Side-chain replacements in a minibinder against UPF0102 protein L8106_15964

The target is UPF0102 protein L8106_15964 from Oscillatoriales.

Target sequence: MTIPFSSRNSSSQSQKIGTLGEQLVQAWLKQQGWEILFHQYRCRWGEIDLIAREVKDPKVQSKLDSTVIFVEVKTRSKRNWDSDGLLAITPSKQTKLIKSAQIFLSDHPELADSPCRFDVALVRCDRSLAFNFNSDSKTMAQKPSFPTLTLSQPIEFRGYQLIIQNYIQSAFGDDS

Starting binder sequence: SPPPRLFRIERRALADGGVEYIVSATHRGRTVEYTLRFPAGTSDAEIREALRRAYRAILKAFE

Predicted complex (target, then binder):
Amino acid sequence: MTIPFSSRNSSSQSQKIGTLGEQLVQAWLKQQGWEILFHQYRCRWGEIDLIAREVKDPKVQSKLDSTVIFVEVKTRSKRNWDSDGLLAITPSKQTKLIKSAQIFLSDHPELADSPCRFDVALVRCDRSLAFNFNSDSKTMAQKPSFPTLTLSQPIEFRGYQLIIQNYIQSAFGDDS
Amino acid sequence: SPPPRLFRIERRALADGGVEYIVSATHRGRTVEYTLRFPAGTSDAEIREALRRAYRAILKAFE
């Protein structure tokens, strides 16, 4: 192996921080009372980063409409942060997300009649400048554990500082 | 206001033990609907596949 470090491609690093961002948002959603149904759901029309369902109190009438959310997670470093572009989902991407959600619902008839929402999570992920003496090798032998997560509050995870900068409910609709 | 629904589905048990599904979607004011009836004893896998085909036909109708 002759120079993987000098030719380390940025897409590999982008994929790594994207995965960390998705893990963060997944953990935060669980803490907010959502059940994660899928991570990286793929179909012929594209991929949905997270699919989750609202968990209702079982003592409340079970037919209260539990919302299904389809979440796009946008993760960037400080160097690559462009909030205007991060907020926008192109019409082409919106179409692919809606079609992918429809395919998902067709595979889960018990959810097909659910109210649906398309959300965007904006995550900032930077290499931590804090002292990193703590070894992640011990943490890697155990299930990942996130602390209590709050929007806009940084956390340290696996040598990175992660922030869910914003969570945008109903970032776009299917109102047609 | 409540989040929109991408599909509508109605399930109705039939007197003979079968089941009826009415599936639909609306796009740009146009509604496409399919009614599917299954005799008693139709497997869940068969029903799910028929529903998948009906949903796909709806999506294709809006192309």
């Amino acid at each position: 192996m002759t120079i993987p470090f000098s030719s380390r491609n940025s897409s590999s690093q982008s994929q790594k921080i994207g995965t960390l961002g998705e893990q963060l948002v997944q953990a935060w959603l669980k803490q907010q009372g959502w059940e994660i149904l899928f991570h990286q759901y793929r179909c012929r029309w594209g991929e949905i980063d997270l699919i989750a369902r609202e968990v209702k109190d079982p003592k409340v009438q079970s037919k209260l409409d539990s919302t299904v959310i389809f979440v796009e997670v946008k993760t960037r470093s400080k160097r690559n942060w462009d909030s205007d572009g991060l907020l926008a989902i192109t019409p082409s991407k919106q179409t692919k997300l809606i079609k992918s959600a429809q395919i998902f619902l067709s595979d889960h008839p018990e959810l097909a009649d659910s109210p649906c929402r398309f959300d965007v999570a904006l995550v900032r992920c930077d290499r931590s400048l804090a002292f990193n003496f703590n070894s992640d090798s011990k943490t890697m032998a155990q299930k990942p554990s996130f602390p209590t997560l709050t929007l806009s509050q940084p956390i340290e995870f696996r040598g990175y500082q992660l922030i869910i900068q914003n969570y945008i409910q109903s970032a776009f609709g299917d109102d047609s | 206001s409540p989040p929109p629904r991408l599909f509508r589905i109605e399930r109705r048990a039939l007197a003979d033990g079968g089941v009826e599904y009415i599936v639909s979607a609306t796009h740009r004011g146009r509604t496409v609907e399919y009614t599917l009836r299954f005799p008693a004893g139709t497997s869940d896998a068969e029903i799910r596949e028929a529903l998948r085909r009906a949903y796909r036909a709806i999506l294709k109708a809006f192309e």

Every structure and binding outcome here is a computed prediction, not a measurement.

Q: How does Leu59 to Ile, in the binder's helix, affect the favourability of binding?

A: Predicted favourability rises sharply. Leu59 rests against the target's Gln102, while Ile reaches both Gln102 and Ile103. Branching closer to the backbone may fit this target helix more snugly. This mutant becomes the parent, the design on which replacements are made until another outranks it.

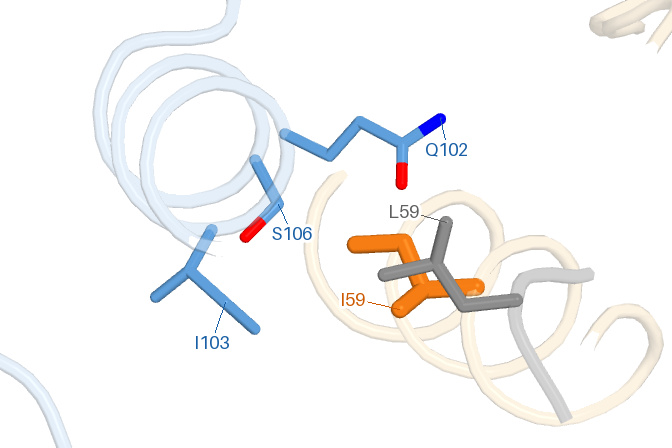
Leu59 to Ile, with the old side chain gray, the new one orange, and target residues Gln102, Ile103 and Ser106 blue. Here and below, any dashes link polar atoms that lie close in one sampled model; the text counts only contacts that most of the models share.

Q: May I ask whether Leu6 to Gln, in the binder's opening loop, is good or bad news for binding?

A: Very bad news, by prediction. Leu6 lies against the target's Leu105 and Cys116, and with Gln the binder has no reliable bound position. A polar amide probably suits this greasy patch poorly.

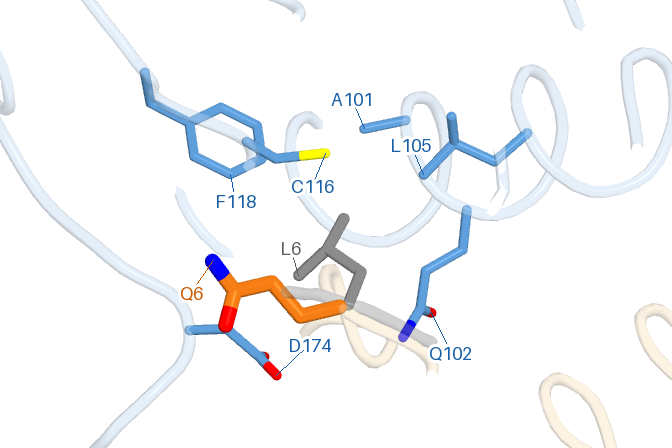
Leu6 to Gln, overlaid on the parent's pose near target Leu105 and Cys116.

Q: How would you characterise the outcome of Phe7 to Ala, next along that loop?

A: Predicted binding is severely impaired. The ring covers the target's Gln102, Leu105 and Ala112, a span that a methyl group presumably cannot fill, and the mutant cannot be placed with confidence.

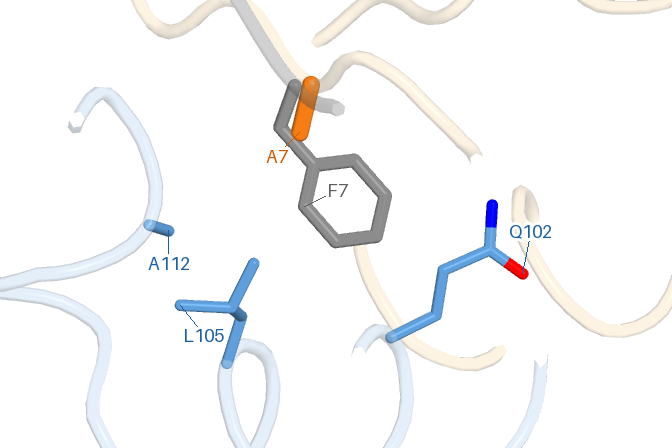
Phe7 to Ala, overlaid on the parent's pose near target Gln102, Leu105 and Ala112.

Q: Is Arg56 to Leu, in the binder's helix, affinity-enhancing, affinity-reducing or affinity-neutral?

A: Strongly affinity-reducing, as modelled. Arg56 touches the target's Ile103, hydrogen-bonds to Ser106 and forms a salt bridge with Asp107. Leu can make neither polar interaction, which may be why no convincing complex emerges.

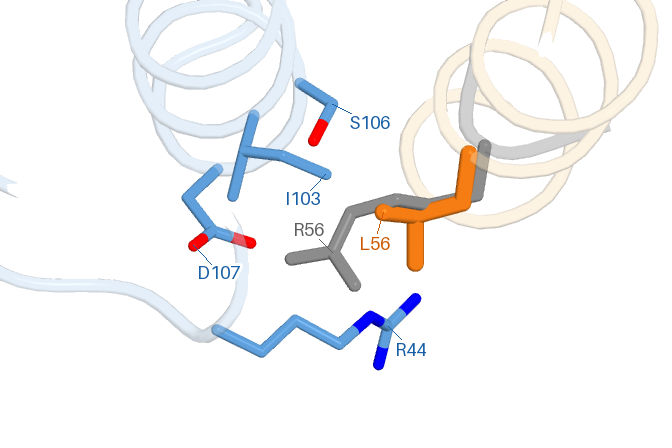
Arg56 to Leu, overlaid on the parent's pose near target Ile103, Ser106 and Asp107.

Q: Is Pro3 to Ile, near the binder's N terminus, likely to help or harm binding?

A: It is predicted to harm it. Pro3 sits against the target's Pro115 and Arg117, whereas Ile keeps Pro115 and trades Arg117 for Cys116. Losing the Arg117 contact may be the cost in this parent.

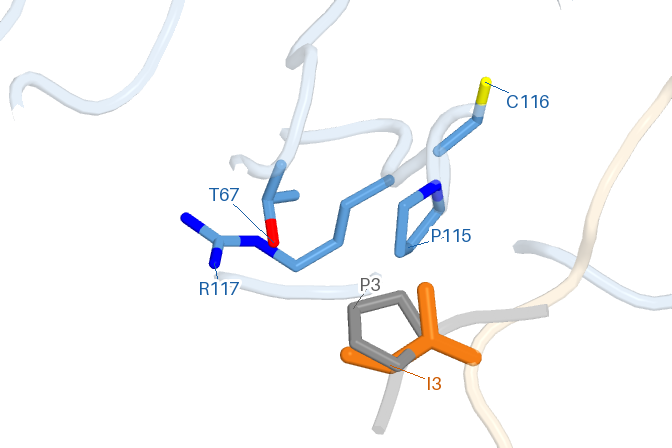
Pro3 to Ile beside target Pro115, Cys116 and Arg117.

Q: What does Leu6 to Asn in the binder do to the favourability of binding?

A: Computed favourability falls steeply, and the binder's placement becomes uncertain. Asn is close to Leu in size but polar, so, like Gln, it seems a poor partner for the target's Leu105 and Cys116.

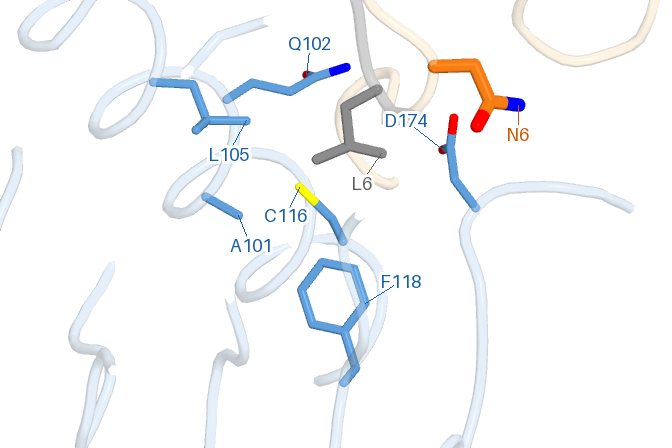
Leu6 to Asn, overlaid on the parent's pose near target Leu105 and Cys116.

Q: And is Phe7 to His good or bad news for the binder?

A: The prediction is very bad news, with no dependable binding arrangement. His offers the target's Gln102, Leu105 and Ala112 a ring, but a smaller, more polar one. Together with the Ala mutant, this suggests a need for hydrophobic bulk.

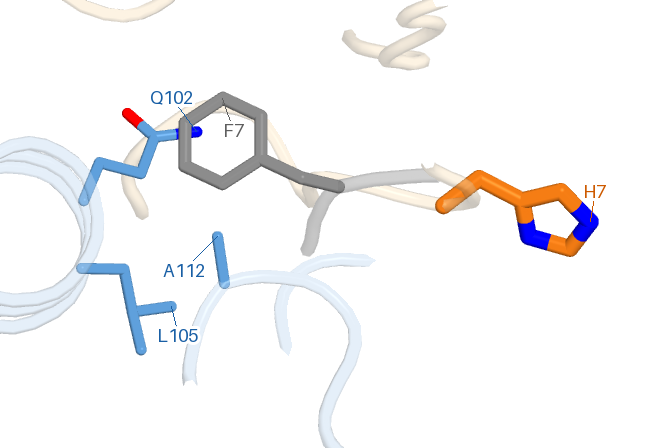
Phe7 to His, overlaid on the parent's pose near target Gln102, Leu105 and Ala112.

Q: How would you describe binding after Tyr55 to Phe, in the binder's helix?

A: Greatly impaired, in the prediction. Tyr55 lies across the target's Ser106, Pro109 and Ala112, and removing just its hydroxyl leaves the complex in doubt. No hydrogen bond from that hydroxyl to the target is seen, so the contacts do not explain the loss.

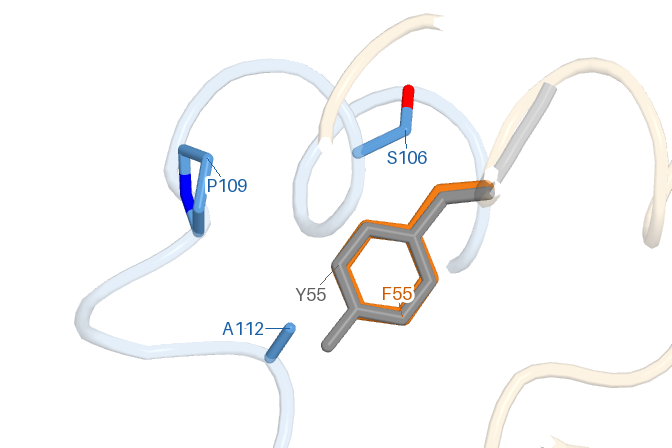
Tyr55 to Phe, overlaid on the parent's pose near target Ser106, Pro109 and Ala112.

Q: Does the binder replacement Leu6 to Phe enhance affinity, reduce it or leave it alone?

A: It greatly reduces predicted affinity, and no trustworthy pose remains. Hydrophobicity alone is apparently not enough: the space beside the target's Leu105 and Cys116 may accept a branched aliphatic chain but not a broad ring.

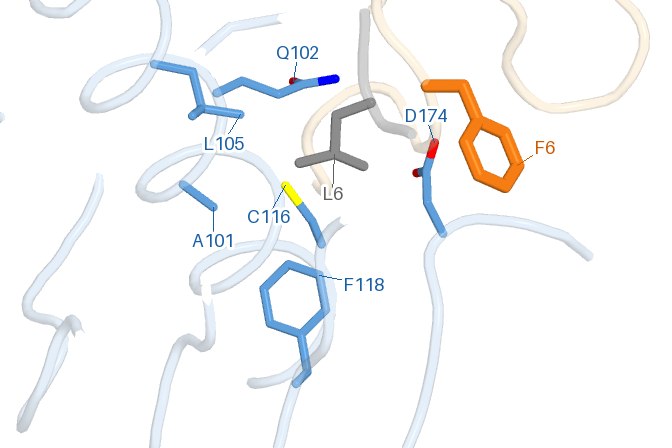
Leu6 to Phe, overlaid on the parent's pose near target Leu105, Cys116 and Phe118.

Q: Is Pro3 to Arg in the binder likely to be harmful or beneficial?

A: Very harmful, by prediction. Compact Pro fits against the target's Pro115 and Arg117, while the mutant finds no secure placement. A long, positive side chain may be unwelcome so near Arg117.

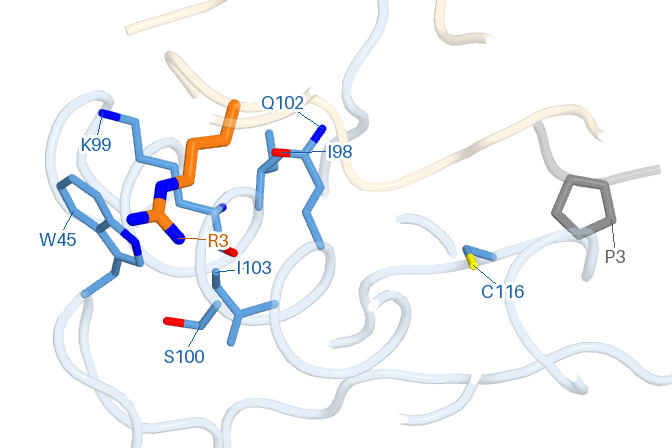
Pro3 to Arg, overlaid on the parent's pose with target Trp45, Lys99 and Gln102.

Q: How does the favourability of binding respond to Pro4 to Asp, in the binder's opening loop?

A: It is computed to drop sharply, with no well-defined complex. Pro4 makes a backbone-to-backbone hydrogen bond with Cys116, on a target strand. Its ring may hold the loop in shape for that bond, though the added charge could also matter.

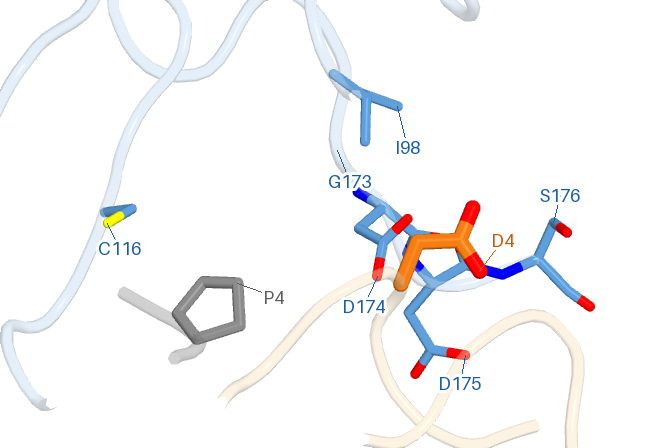
Pro4 to Asp, overlaid on the parent's pose near target Cys116 and Asp174.

Q: May I ask what sort of news Arg5 to Val is for the binder?

A: Very bad news for modelled binding. Arg5 forms salt bridges with the target's Asp65 and Asp113, hydrogen-bonds to the Asp113 backbone and leans on Pro115. Val lacks both charge and reach, which probably explains its uncertain placement.

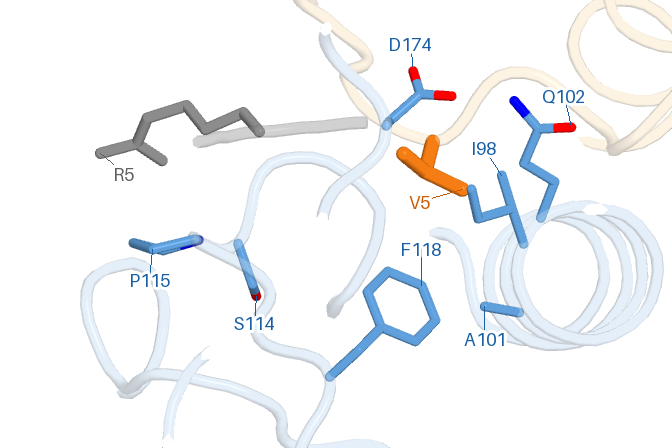
Arg5 to Val, overlaid on the parent's pose with target Gln102, Ser114 and Pro115.

Q: How would you characterise the outcome of Ala25 to Arg, on the binder's second strand?

A: Predicted binding is greatly improved. Ala25 has no lasting contact with the target, whereas Arg reaches its Asp174 to form a salt bridge. Another bridge appears between binder Glu63 and target Lys99, and both pairs may contribute. This mutant, carrying Arg25 and Ile59, becomes the parent.

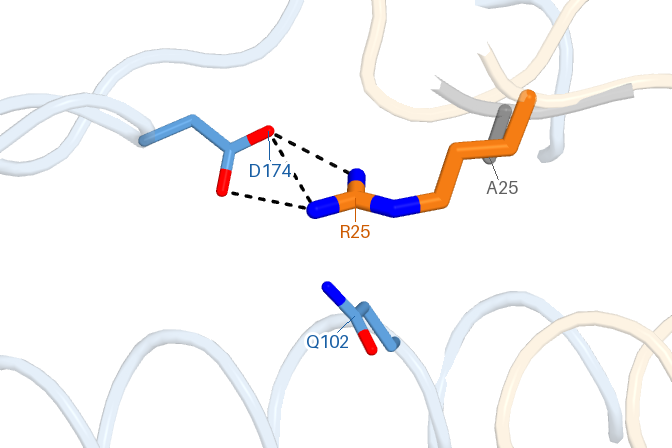
Ala25 to Arg beside target Gln102 and Asp174.

Q: On this new parent, is Pro3 to Ile affinity-enhancing, affinity-reducing or affinity-neutral?

A: Roughly affinity-neutral, as computed. This time Ile keeps the target's Pro115 and Arg117 while adding Cys116, and binder Arg28 gains a salt bridge with target Asp175. Either difference might explain why the earlier penalty disappears. The parent keeps Pro3.

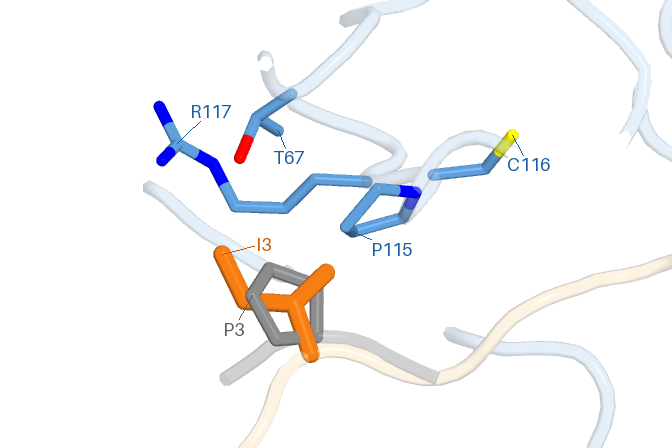
Pro3 to Ile beside target Thr67, Pro115, Cys116 and Arg117.

Q: Is Ile9 to His, on the binder's first strand, likely to help or harm binding?

A: It is expected to be about neutral. Both side chains rest on the target's Asp113, suggesting a tolerant contact. A salt bridge appears between binder Arg52 and target Asp107 without a clear benefit, and Ile9 stays.

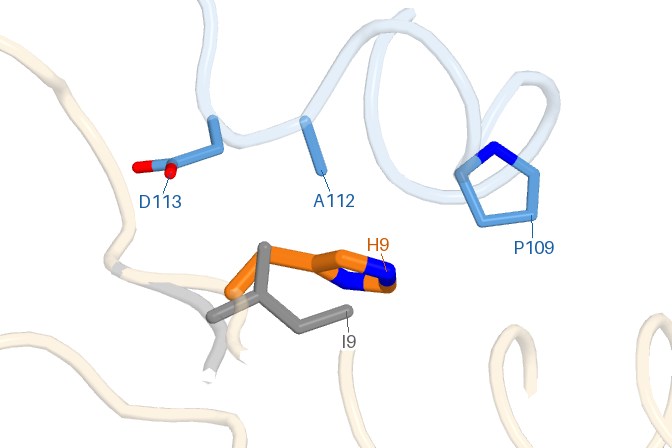
Ile9 to His beside target Pro109, Ala112 and Asp113.

Q: How is the favourability of binding affected by Ile59 to Arg, in the binder's helix?

A: It plunges in the prediction, leaving no reliable pose. In this parent Ile59 nestles against the target's Lys99, Gln102 and Ile103. Arg probably spoils that compact fit and brings positive charge close to Lys99.

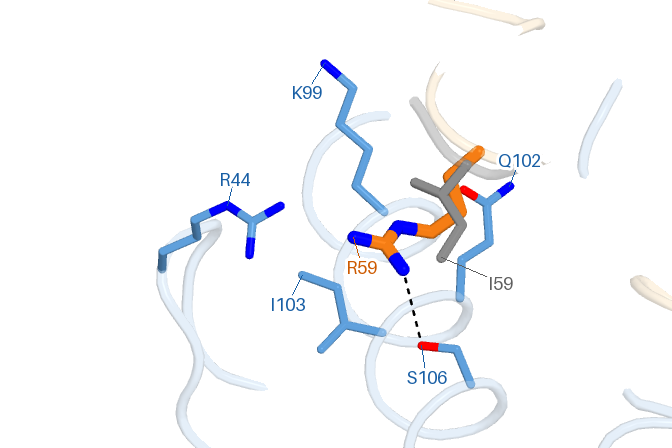
Ile59 to Arg, overlaid on the parent's pose near target Lys99, Gln102 and Ile103.

Q: Would you call Leu51 to Lys, also in the binder's helix, good or bad news?

A: Good news, since predicted binding improves. Both side chains touch the target's Pro109, so the contacts do not explain the gain. Lys may preserve the packing with its carbon chain while its charge suits the target's nearby Asp107 and Glu110, though it makes no salt bridge. The replacement is kept.

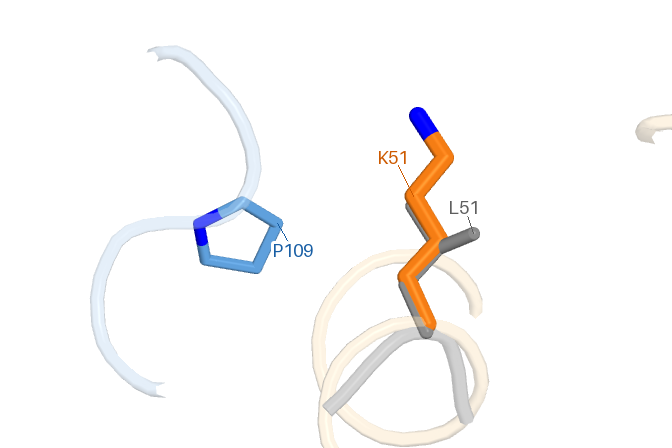
Leu51 to Lys beside target Pro109.

The best design overall combines Ala25 to Arg, Leu51 to Lys and Leu59 to Ile, and is predicted to bind far better than the starting binder.

Final binder sequence: SPPPRLFRIERRALADGGVEYIVSRTHRGRTVEYTLRFPAGTSDAEIREAKRRAYRAIIKAFE

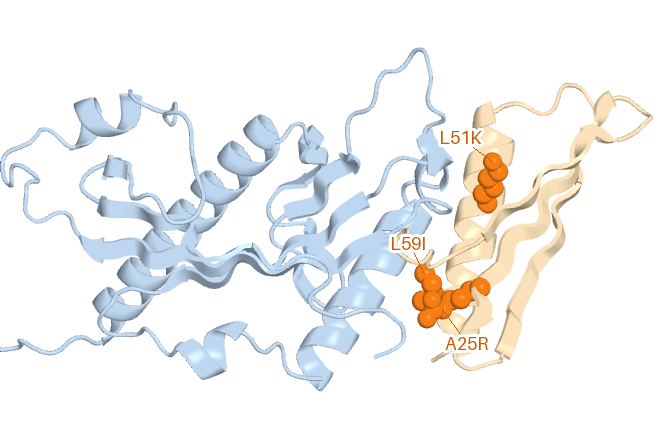
The whole final complex, with the target pale blue, the binder pale orange and the side chains that differ from the start as orange spheres.

The predictions favour a binder that fits closely against the target's Gln102, Ile103, Leu105, Pro109 and Cys116 and offers positive charges to the surrounding acidic residues. In the binder's opening loop, that means Pro4 for the backbone bond to target Cys116, Arg5 for target Asp113, an aliphatic Leu6 and a large hydrophobic ring at Phe7. In its helix, they favour Tyr55 with its hydroxyl, Arg56 for target Ser106 and Asp107, Ile over Leu at 59, and Lys over Leu at 51. From the second strand, Arg25 extends the interface to target Asp174.

There is some latitude at binder position 9, which accepts His, and at position 3, which accepts Ile in the parent carrying Arg25. The predictions argue against amides or Phe at 6, smaller or more polar residues at 7, Asp at 4, Phe at 55, and aliphatic substitutes for Arg5 or Arg56. They also disfavour Arg at 3 or 59, where the target already presents positive side chains of its own.